# Reading a nanobody interface with a ribosomal subunit interface protein

The target is a ribosomal subunit interface protein from Micromonosporaceae: MVRVSAPPQPQVYVHGSIRPVLVEYASQKVTAALEHAPRPVLFVKLNLSHASARGVSEPYAVAVHADVSGVDIHVSATAATLTEAVDVAGQRLNARLSRAGRWR

The starting binder is a nanobody (VHH): EVQLLESGGGEVQPGGSLRLSCAASGFTISDYWMSWYRQAPGKQREWVSVILPDGSTLYAESVKGRFTISRDNAKNTLYLQMSSLRAEDTAVYYCAKMNLDGDGDLDYWGQGTLVTVKP

Here is the predicted structure of the unmutated complex.
């Protein structure tokens, strides 16, 4: 049985007010997406932000930086809620992982 | 009418186990993020665990490997199995229906059930 190493725990950076349950949600969603990486993941950085400015329609932002065996992958998303931004970023990460395999 | 009724609290020795229950009415628990929170005397209420509609579970670092959240959708009941209990787990435990409008606030929570881990 061929086994791909589990991705490392994300290094999580939080800017603004984000509740711990949502930080854990984001970490788990990013980790799950990276379990589909075709090559070992060397590191994962996860930036979560909540803008407090009034009138911002998409105050939540997620940015993921992953090193998949020397290939730098960056995806990001903004949304009205953190869970939506995380879900979109995860979808974008999955798409990038599919393309990264083709390019190598 | 939304109601959440916790039960199962009590006194235990360090290293012991308890199972908490939360009977829900007025909504279907499998449609929502359902969580446990706790509040120790003099401390802020802190998140313990959550189960999502798809069945996936998340835990606060302080309880990972010791606590297990679950649900019985037929009984509309949420559970928290606690094991390897420590003095710092002493708290009132609350079942909560989460409001996911972007910051993870609670919509509704119960009256709480007291867990005391004896010294």
């Amino acid at each position: 049985m061929v086994r791909v190493s589990a991705p490392p725990q994300p290094q999580v950076y939080v800017h603004g007010s984000i509740r711990p349950v949502l930080v854990e949600y984001a970490s788990q969603k990013v980790t799950a997406a990276l379990e589909h990486a075709p090559r070992p993941v060397l590191f994962v950085k996860l930036n979560l932000s909540h803008a407090s400015a009034r009138g911002v329609s998409e105050p939540y932002a997620v940015a993921v930086h992953a090193d998949v065996s020397g290939v730098d992958i960056h995806v990001s998303a903004t949304a009205a809620t953190l869970t939506e931004a995380v879900d979109v970023a995860g979808q974008r990460l999955n798409a990038r992982l599919s393309r990264a395999g083709r390019w190598r | 009418e939304v109601q959440l009724l916790e039960s199962g609290g009590g006194e235990v020795q360090p290293g012991g186990s308890l199972r908490l229950s939360c009977a829900a009415s007025g909504f279907t628990i499998s449609d929502y993020w359902m969580s446990w929170y706790r509040q120790a005397p003099g401390k802020q209420r802190e998140w313990v665990s959550v189960i999502l509609p798809d069945g996936s579970t998340l835990y606060a670092e302080s309880v990972k490997g010791r606590f297990t959240i679950s649900r019985d959708n037929a009984k509309n009941t949420l559970y928290l199995q606690m094991s390897s209990l420590r003095a710092e787990d002493t708290a009132v435990y609350y079942c909560a229906k989460m409001n996911l409008d972007g910051d993870g606030d609670l919509d509704y929570w119960g009256q709480g059930t007291l867990v005391t881990v004896k010294p």

The target site comprises a helix bearing Pro20, Val21, Leu22, Glu24, Tyr25 and Gln28, the preceding loop residue Arg19, strand residue Tyr60, and Thr81 to Glu84, where a loop enters another helix. Numbering is sequential along each chain and follows no antibody scheme. All structures and outcomes here come from computer prediction, not experiment. Each design is compared with the parent sequence, the best so far.

## CDR3 and the contacts along the target helix

What does p.Gly102Ser do in the binder's CDR3?

Result: It is predicted to be tolerated, and the parent sequence stays. The backbone hydrogen bond from Gly102 to target Tyr60 disappears, but binder Asp103 now rests against that tyrosine, perhaps compensating.

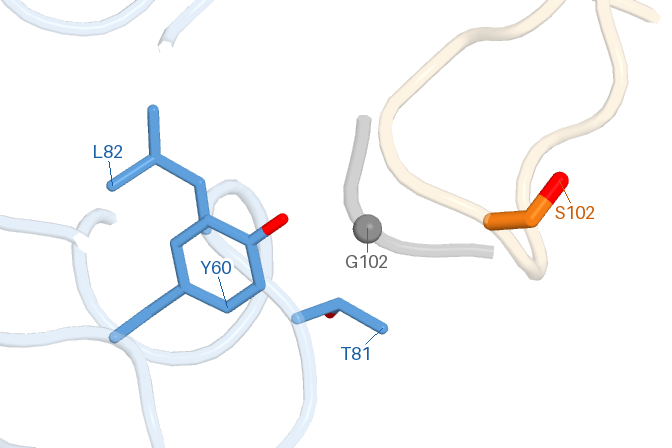
Binder p.Gly102Ser, with the old residue gray, the new one orange, and target Tyr60, Thr81 and Leu82 blue. These views use one predicted model apiece and draw its polar contacts as dashes; a bond that most other predictions lack is treated as absent in the text.

How does p.Trp33Val in CDR1 fare?

Result: The modelled interaction gets much weaker. Trp33 lies against target Leu22, Tyr25 and Thr83, whereas the valine design cannot be placed reliably. A small branched side chain probably cannot span both helices as the broad indole ring does.

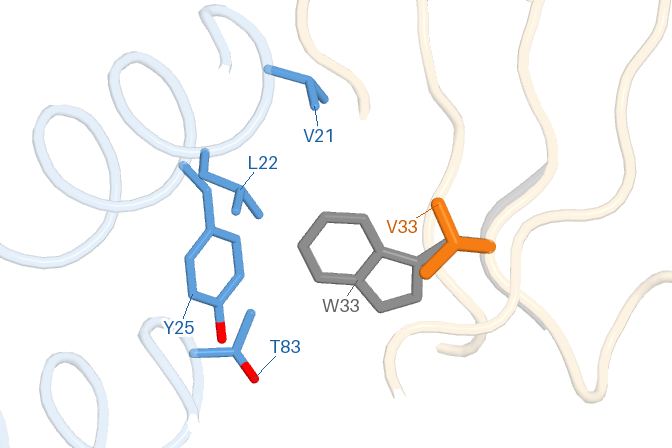
Binder p.Trp33Val laid onto the parent's pose, with target Val21, Leu22, Tyr25 and Thr83.

What about p.Trp33Leu + p.Leu58Ser, in CDR1 and CDR2?

Result: The pair is predicted to impair binding severely, leaving no dependable binding geometry. Besides the tryptophan ring, it removes the leucine that meets target Glu24, Tyr25 and Gln28. Both mutations reduce nonpolar surface, and either could be responsible.

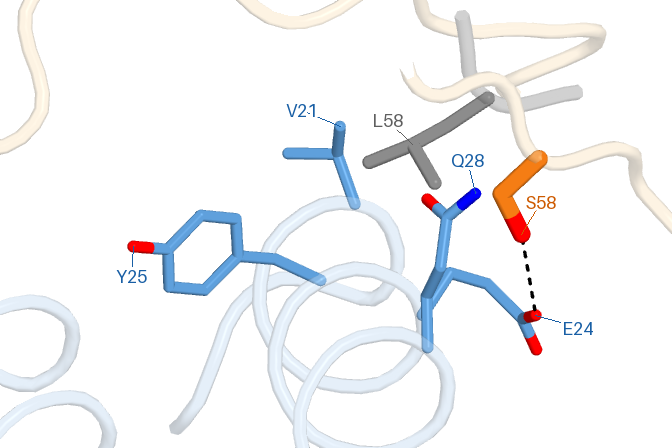
Binder p.Leu58Ser with target Val21, Glu24, Tyr25 and Gln28.

Does p.Asp105Glu in CDR3 make a difference?

Result: Predicted binding is essentially unchanged, and the mutation is not kept. Asp105 forms a salt bridge with target Arg19, which the longer glutamate only grazes. That bridge therefore seems to contribute little.

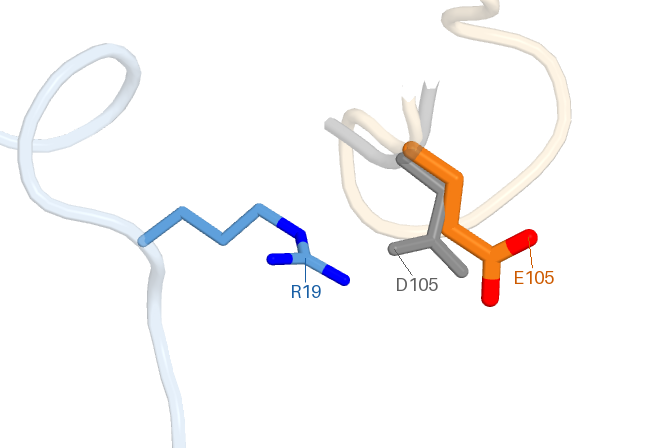
Binder p.Asp105Glu with target Arg19.

What follows from p.Leu52Phe + p.Thr57Ile + p.Gly102Glu, across CDR2 and CDR3?

Result: The combination is predicted to be highly damaging. In the parent sequence, Leu52 sits against target Tyr25, Thr57 brushes target Gln28, and the Gly102 backbone bonds to target Tyr60. Added bulk or charge may interfere, but the new complex is too uncertain to show how.

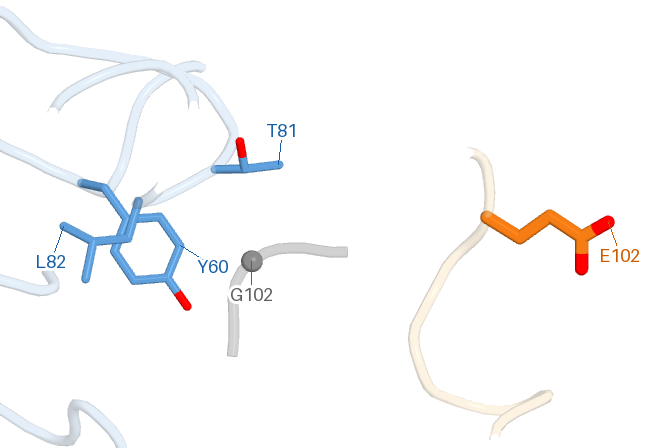
Binder p.Gly102Glu laid onto the parent's pose, with target Tyr60, Thr81 and Leu82.

## CDR3 around target Arg19

How does the interface respond to p.Gly104Pro in CDR3?

Result: The modelled interaction gets stronger, and this design becomes the parent sequence. Gly104 skims target Arg19 and Leu22, and proline skims only the arginine. Around it, target Arg19 trades binder Asp103 and Asp105 for hydrogen bonds with binder Tyr37 and the Asn99 backbone, plus a salt bridge with binder Asp107. Proline restricts the backbone, so it may work by shaping the loop.

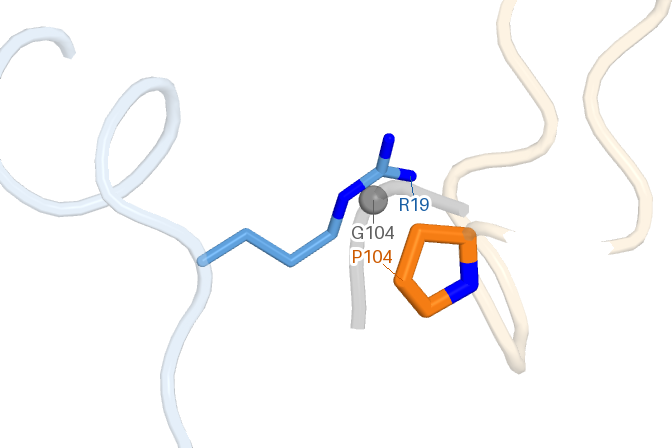
Binder p.Gly104Pro with target Arg19, the old binder laid onto the new pose.

What happens with p.Leu52Tyr + p.Met98Trp + p.Pro104Asp, in CDR2 and CDR3?

Result: These mutations are predicted to diminish binding sharply, and no credible placement emerges. Large rings replace Leu52 at target Tyr25 and Met98 at target Val21, while the proline near target Arg19 is lost. Crowding and a looser loop are both plausible causes.

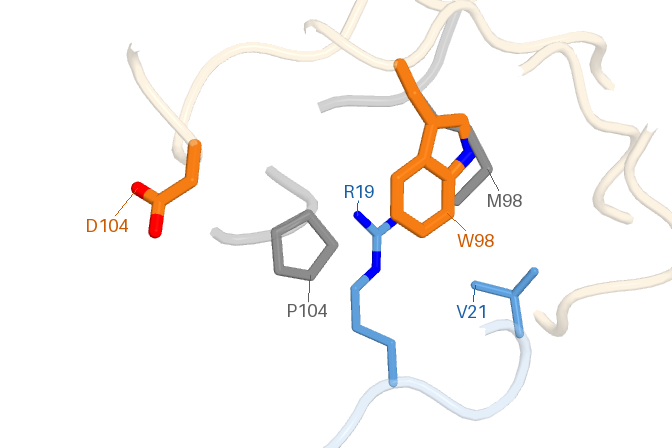
Binder p.Met98Trp + p.Pro104Asp laid onto the parent's pose, with target Arg19 and Val21.

And p.Leu100Trp + p.Asp101Tyr, side by side in CDR3?

Result: Predicted binding falls steeply. Leu100 has only glancing contact with target Arg19 and Leu22, as does Asp101 with target Thr81. Such light contacts do not explain the loss, and the aromatic design gives no trustworthy arrangement to inspect.

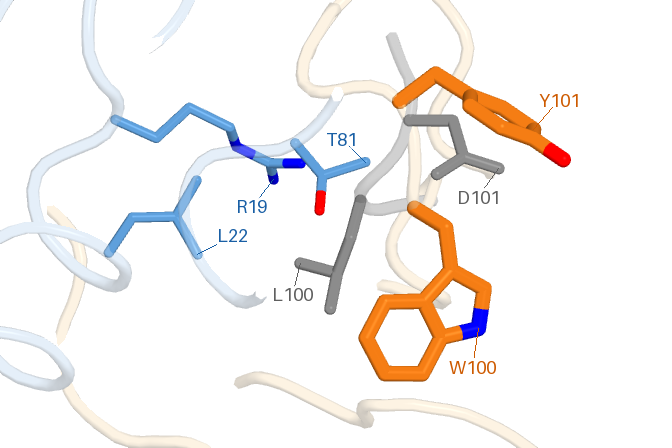
Binder p.Leu100Trp + p.Asp101Tyr with target Arg19, Leu22 and Thr81.

Where does p.Met98Leu + p.Gly102Ser, also in CDR3, lead?

Result: The pair is predicted to improve binding and is carried forward. Leu98 meets target Val21 as methionine did, while Ser102 gives up glycine's faint contact with target Arg19. The less flexible leucine may suit this nonpolar spot. Serine made no difference earlier, but neither mutation is tested alone on this parent sequence.

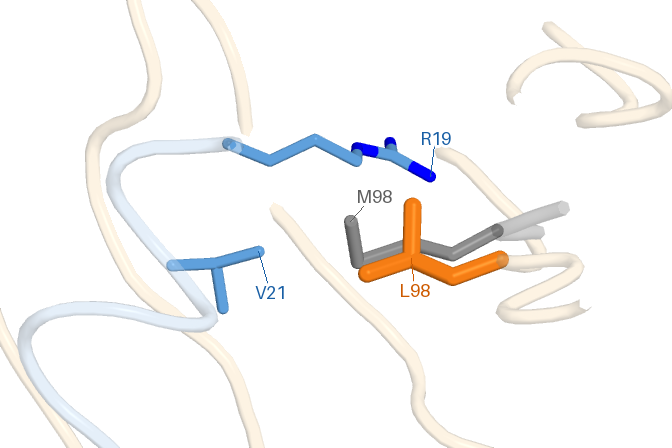
Binder p.Met98Leu with target Arg19 and Val21.

What is the effect of p.Trp33His + p.Asp101His, in CDR1 and CDR3?

Result: The modelled interaction becomes far weaker, with no reliable docking. Trp33 by now covers target Val21, Leu22, Tyr25 and Thr83, whereas Asp101 hardly reaches target Thr81. The smaller, more polar ring at 33 is the likelier cause, though it is not isolated.

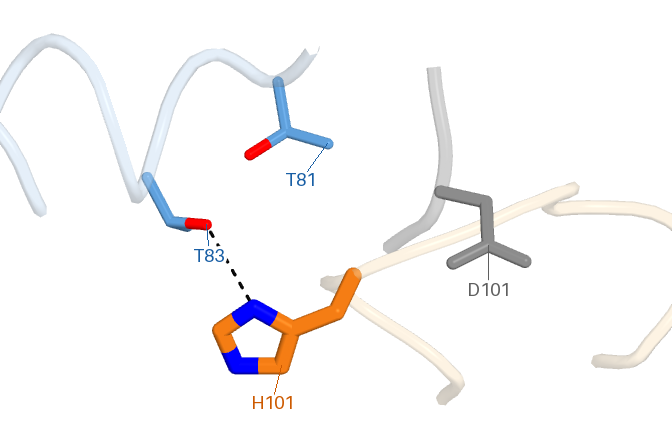
Binder p.Asp101His with target Thr81 and Thr83.

How does p.Asp105Glu behave in the present CDR3?

Result: It is again predicted to be tolerated, without displacing the parent sequence. Neither acid holds a lasting contact with the target here, which fits the lack of change.

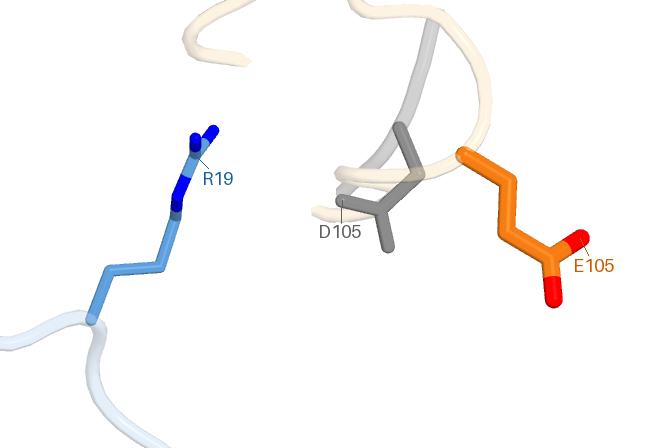
Binder p.Asp105Glu with target Arg19.

What comes of p.Asp101Arg + p.Asp105Glu + p.Leu106Pro, all in CDR3?

Result: The trio is predicted to boost binding and joins the parent sequence. Arg101 loses the aspartate's slight contact with target Thr81, Glu105 just reaches target Arg19, and position 106 has no stable partner before or after.

The binder shifts, however. Its Ser102 now lies against target Thr81 and hydrogen-bonds to it, while its Tyr37, Asn99 and Asp107 lose their bonds to target Arg19. Binder Glu61 also approaches the like-charged target Glu24. The gain may come from a reshaped loop. Since p.Asp105Glu alone changes little, at least one of the other mutations appears necessary.

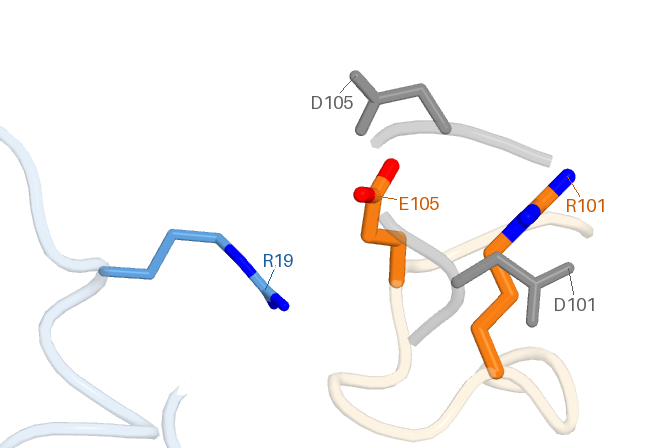
Binder p.Asp101Arg + p.Asp105Glu with target Arg19, the old binder laid onto the new pose.

## CDR2 at target Tyr25 and CDR3 at target Thr83

How does CDR2 take p.Leu52Trp + p.Ser56Thr + p.Leu58His?

Result: This design is predicted to impair binding greatly, and its position on the target is uncertain. Both leucines lie against target Tyr25, with Leu58 also meeting target Glu24 and Gln28, while Ser56 merely brushes that glutamine. Rings may fit poorly in the leucines' places, but the effects cannot be separated.

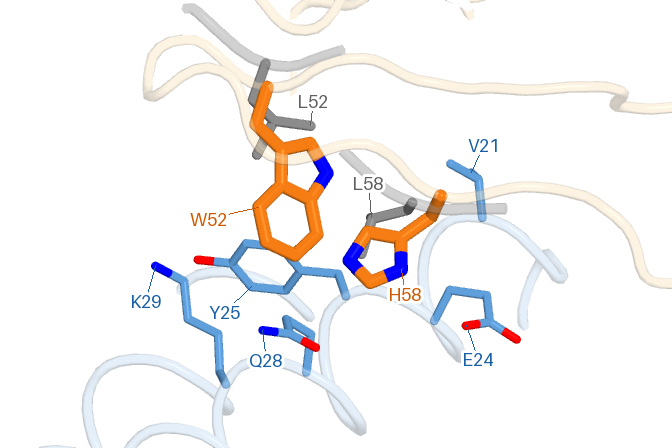
Binder p.Leu52Trp + p.Leu58His with target Val21, Glu24, Tyr25, Gln28 and Lys29.

What does p.Asp103Leu do in CDR3?

Result: It is predicted to be very damaging. Asp103 nestles against target Leu22, Thr81 and Leu82. It hydrogen-bonds to the backbone of target Leu82 and Thr83 and to that threonine's side chain, and its own backbone bonds to target Arg19. This resembles a carboxylate capping the start of a helix, which leucine cannot do. The binder moves, Leu103 settles against target His50, and binder Ser102 leaves target Thr81.

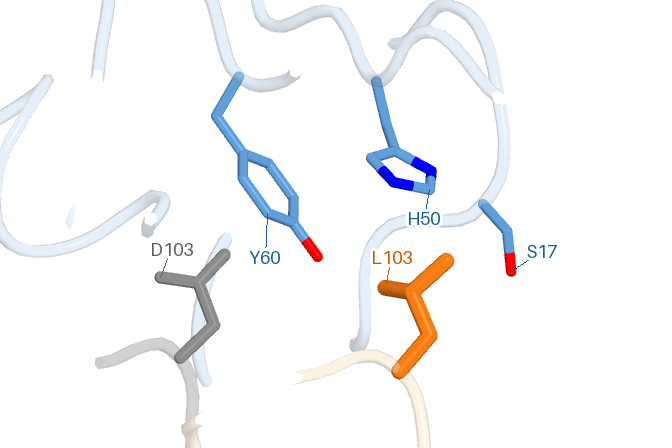
Binder p.Asp103Leu with target Ser17, His50 and Tyr60, the old binder laid onto the new pose.

What about p.Leu58Asn in CDR2?

Result: The modelled interaction weakens greatly, and no convincing complex remains. Asparagine is close to leucine in size but polar, so the contact with target Glu24, Tyr25 and Gln28 probably depends on nonpolar surface. Even polar target residues offer carbon atoms for a leucine to rest on.

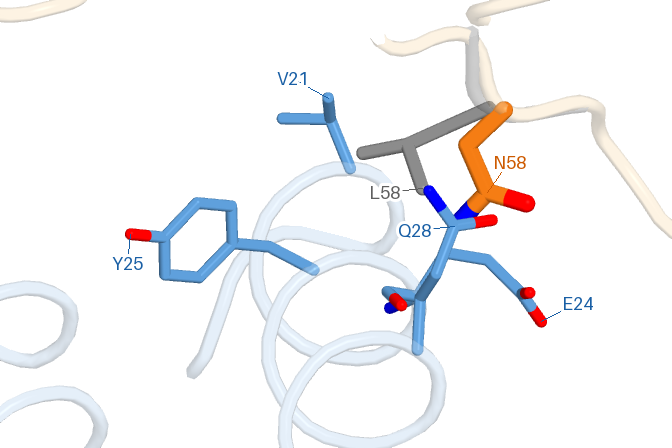
Binder p.Leu58Asn laid onto the parent's pose, with target Val21, Glu24, Tyr25 and Gln28.

How does p.Leu52Pro fare in the same loop?

Result: It is predicted to diminish binding substantially. Proline does not maintain leucine's contact with target Tyr25, and binder Ser102 loses a hydrogen bond to target Thr83. Proline's short reach or its backbone constraint could be responsible.

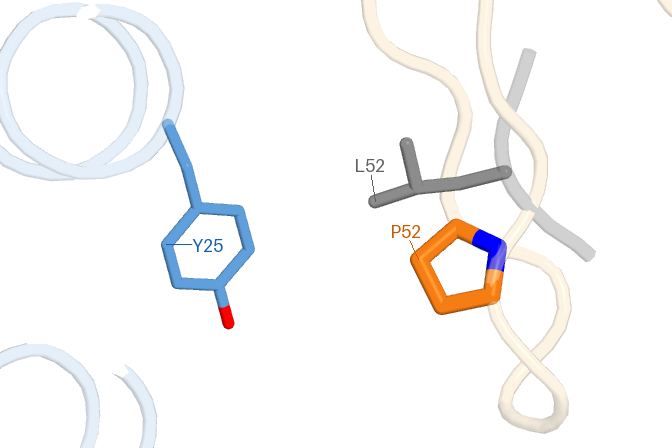
Binder p.Leu52Pro with target Tyr25.

What happens with p.Asp103His + p.Glu105Trp in CDR3?

Result: The modelled interaction gets far weaker. His103 exchanges the aspartate's network for packing and a hydrogen bond with target Tyr60. Trp105 leans on target Arg19, which glutamate only grazed, and binder Pro104 meets target Leu22, but binder Ser102 loses bonds to target Thr81 and Thr83. The new contacts apparently cannot repay those losses.

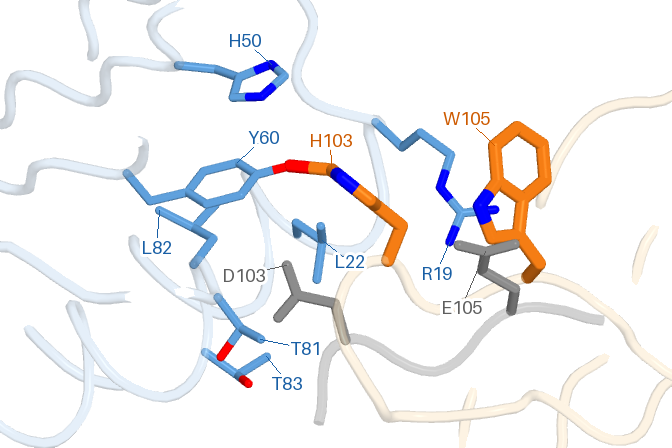
Binder p.Asp103His + p.Glu105Trp with target Arg19, Leu22, His50, Tyr60, Thr81, Leu82 and Thr83.

## The whole interface

The best design carries p.Met98Leu + p.Asp101Arg + p.Gly102Ser + p.Gly104Pro + p.Asp105Glu + p.Leu106Pro: EVQLLESGGGEVQPGGSLRLSCAASGFTISDYWMSWYRQAPGKQREWVSVILPDGSTLYAESVKGRFTISRDNAKNTLYLQMSSLRAEDTAVYYCAKLNLRSDPEPDYWGQGTLVTVKP

Its interface is modelled with confidence, and it is predicted to bind far better than the starting nanobody.

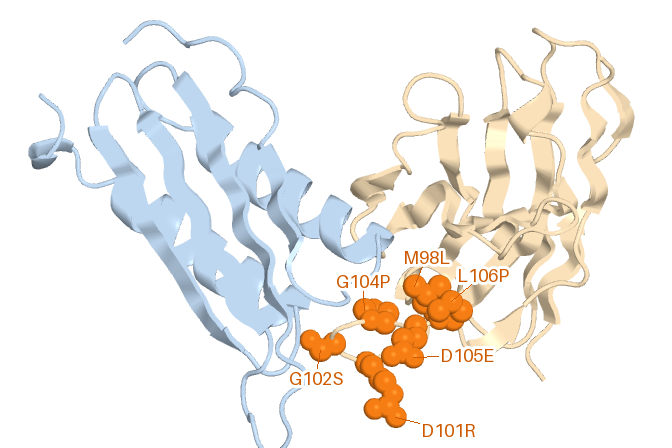
The final complex, with the target pale blue, the binder pale orange, and side chains that differ from the start as orange spheres.

Against the target helix from Pro20 to Gln28, the predictions favor a nonpolar binder surface, with a broad tryptophan at 33 and leucines at 52 and 58. Binder Trp47 and Val50 extend this surface and Lys64 forms a salt bridge with target Glu24, though none of these three is varied.

In CDR3, the predictions favor small hydrogen-bonding side chains facing target Thr81 to Thr83, above all binder Asp103, supported by Ser102. They also favor Pro104, whose backbone finally bonds to target Arg19. Binder Leu98, Arg101 and Pro106 have support only in combinations, and either acid appears acceptable at 105. The predictions argue against shrinking binder Trp33, making Leu58 polar, putting proline at 52 or replacing Asp103. Aromatic rings at 52 also look unfavorable, although they appear only alongside other mutations.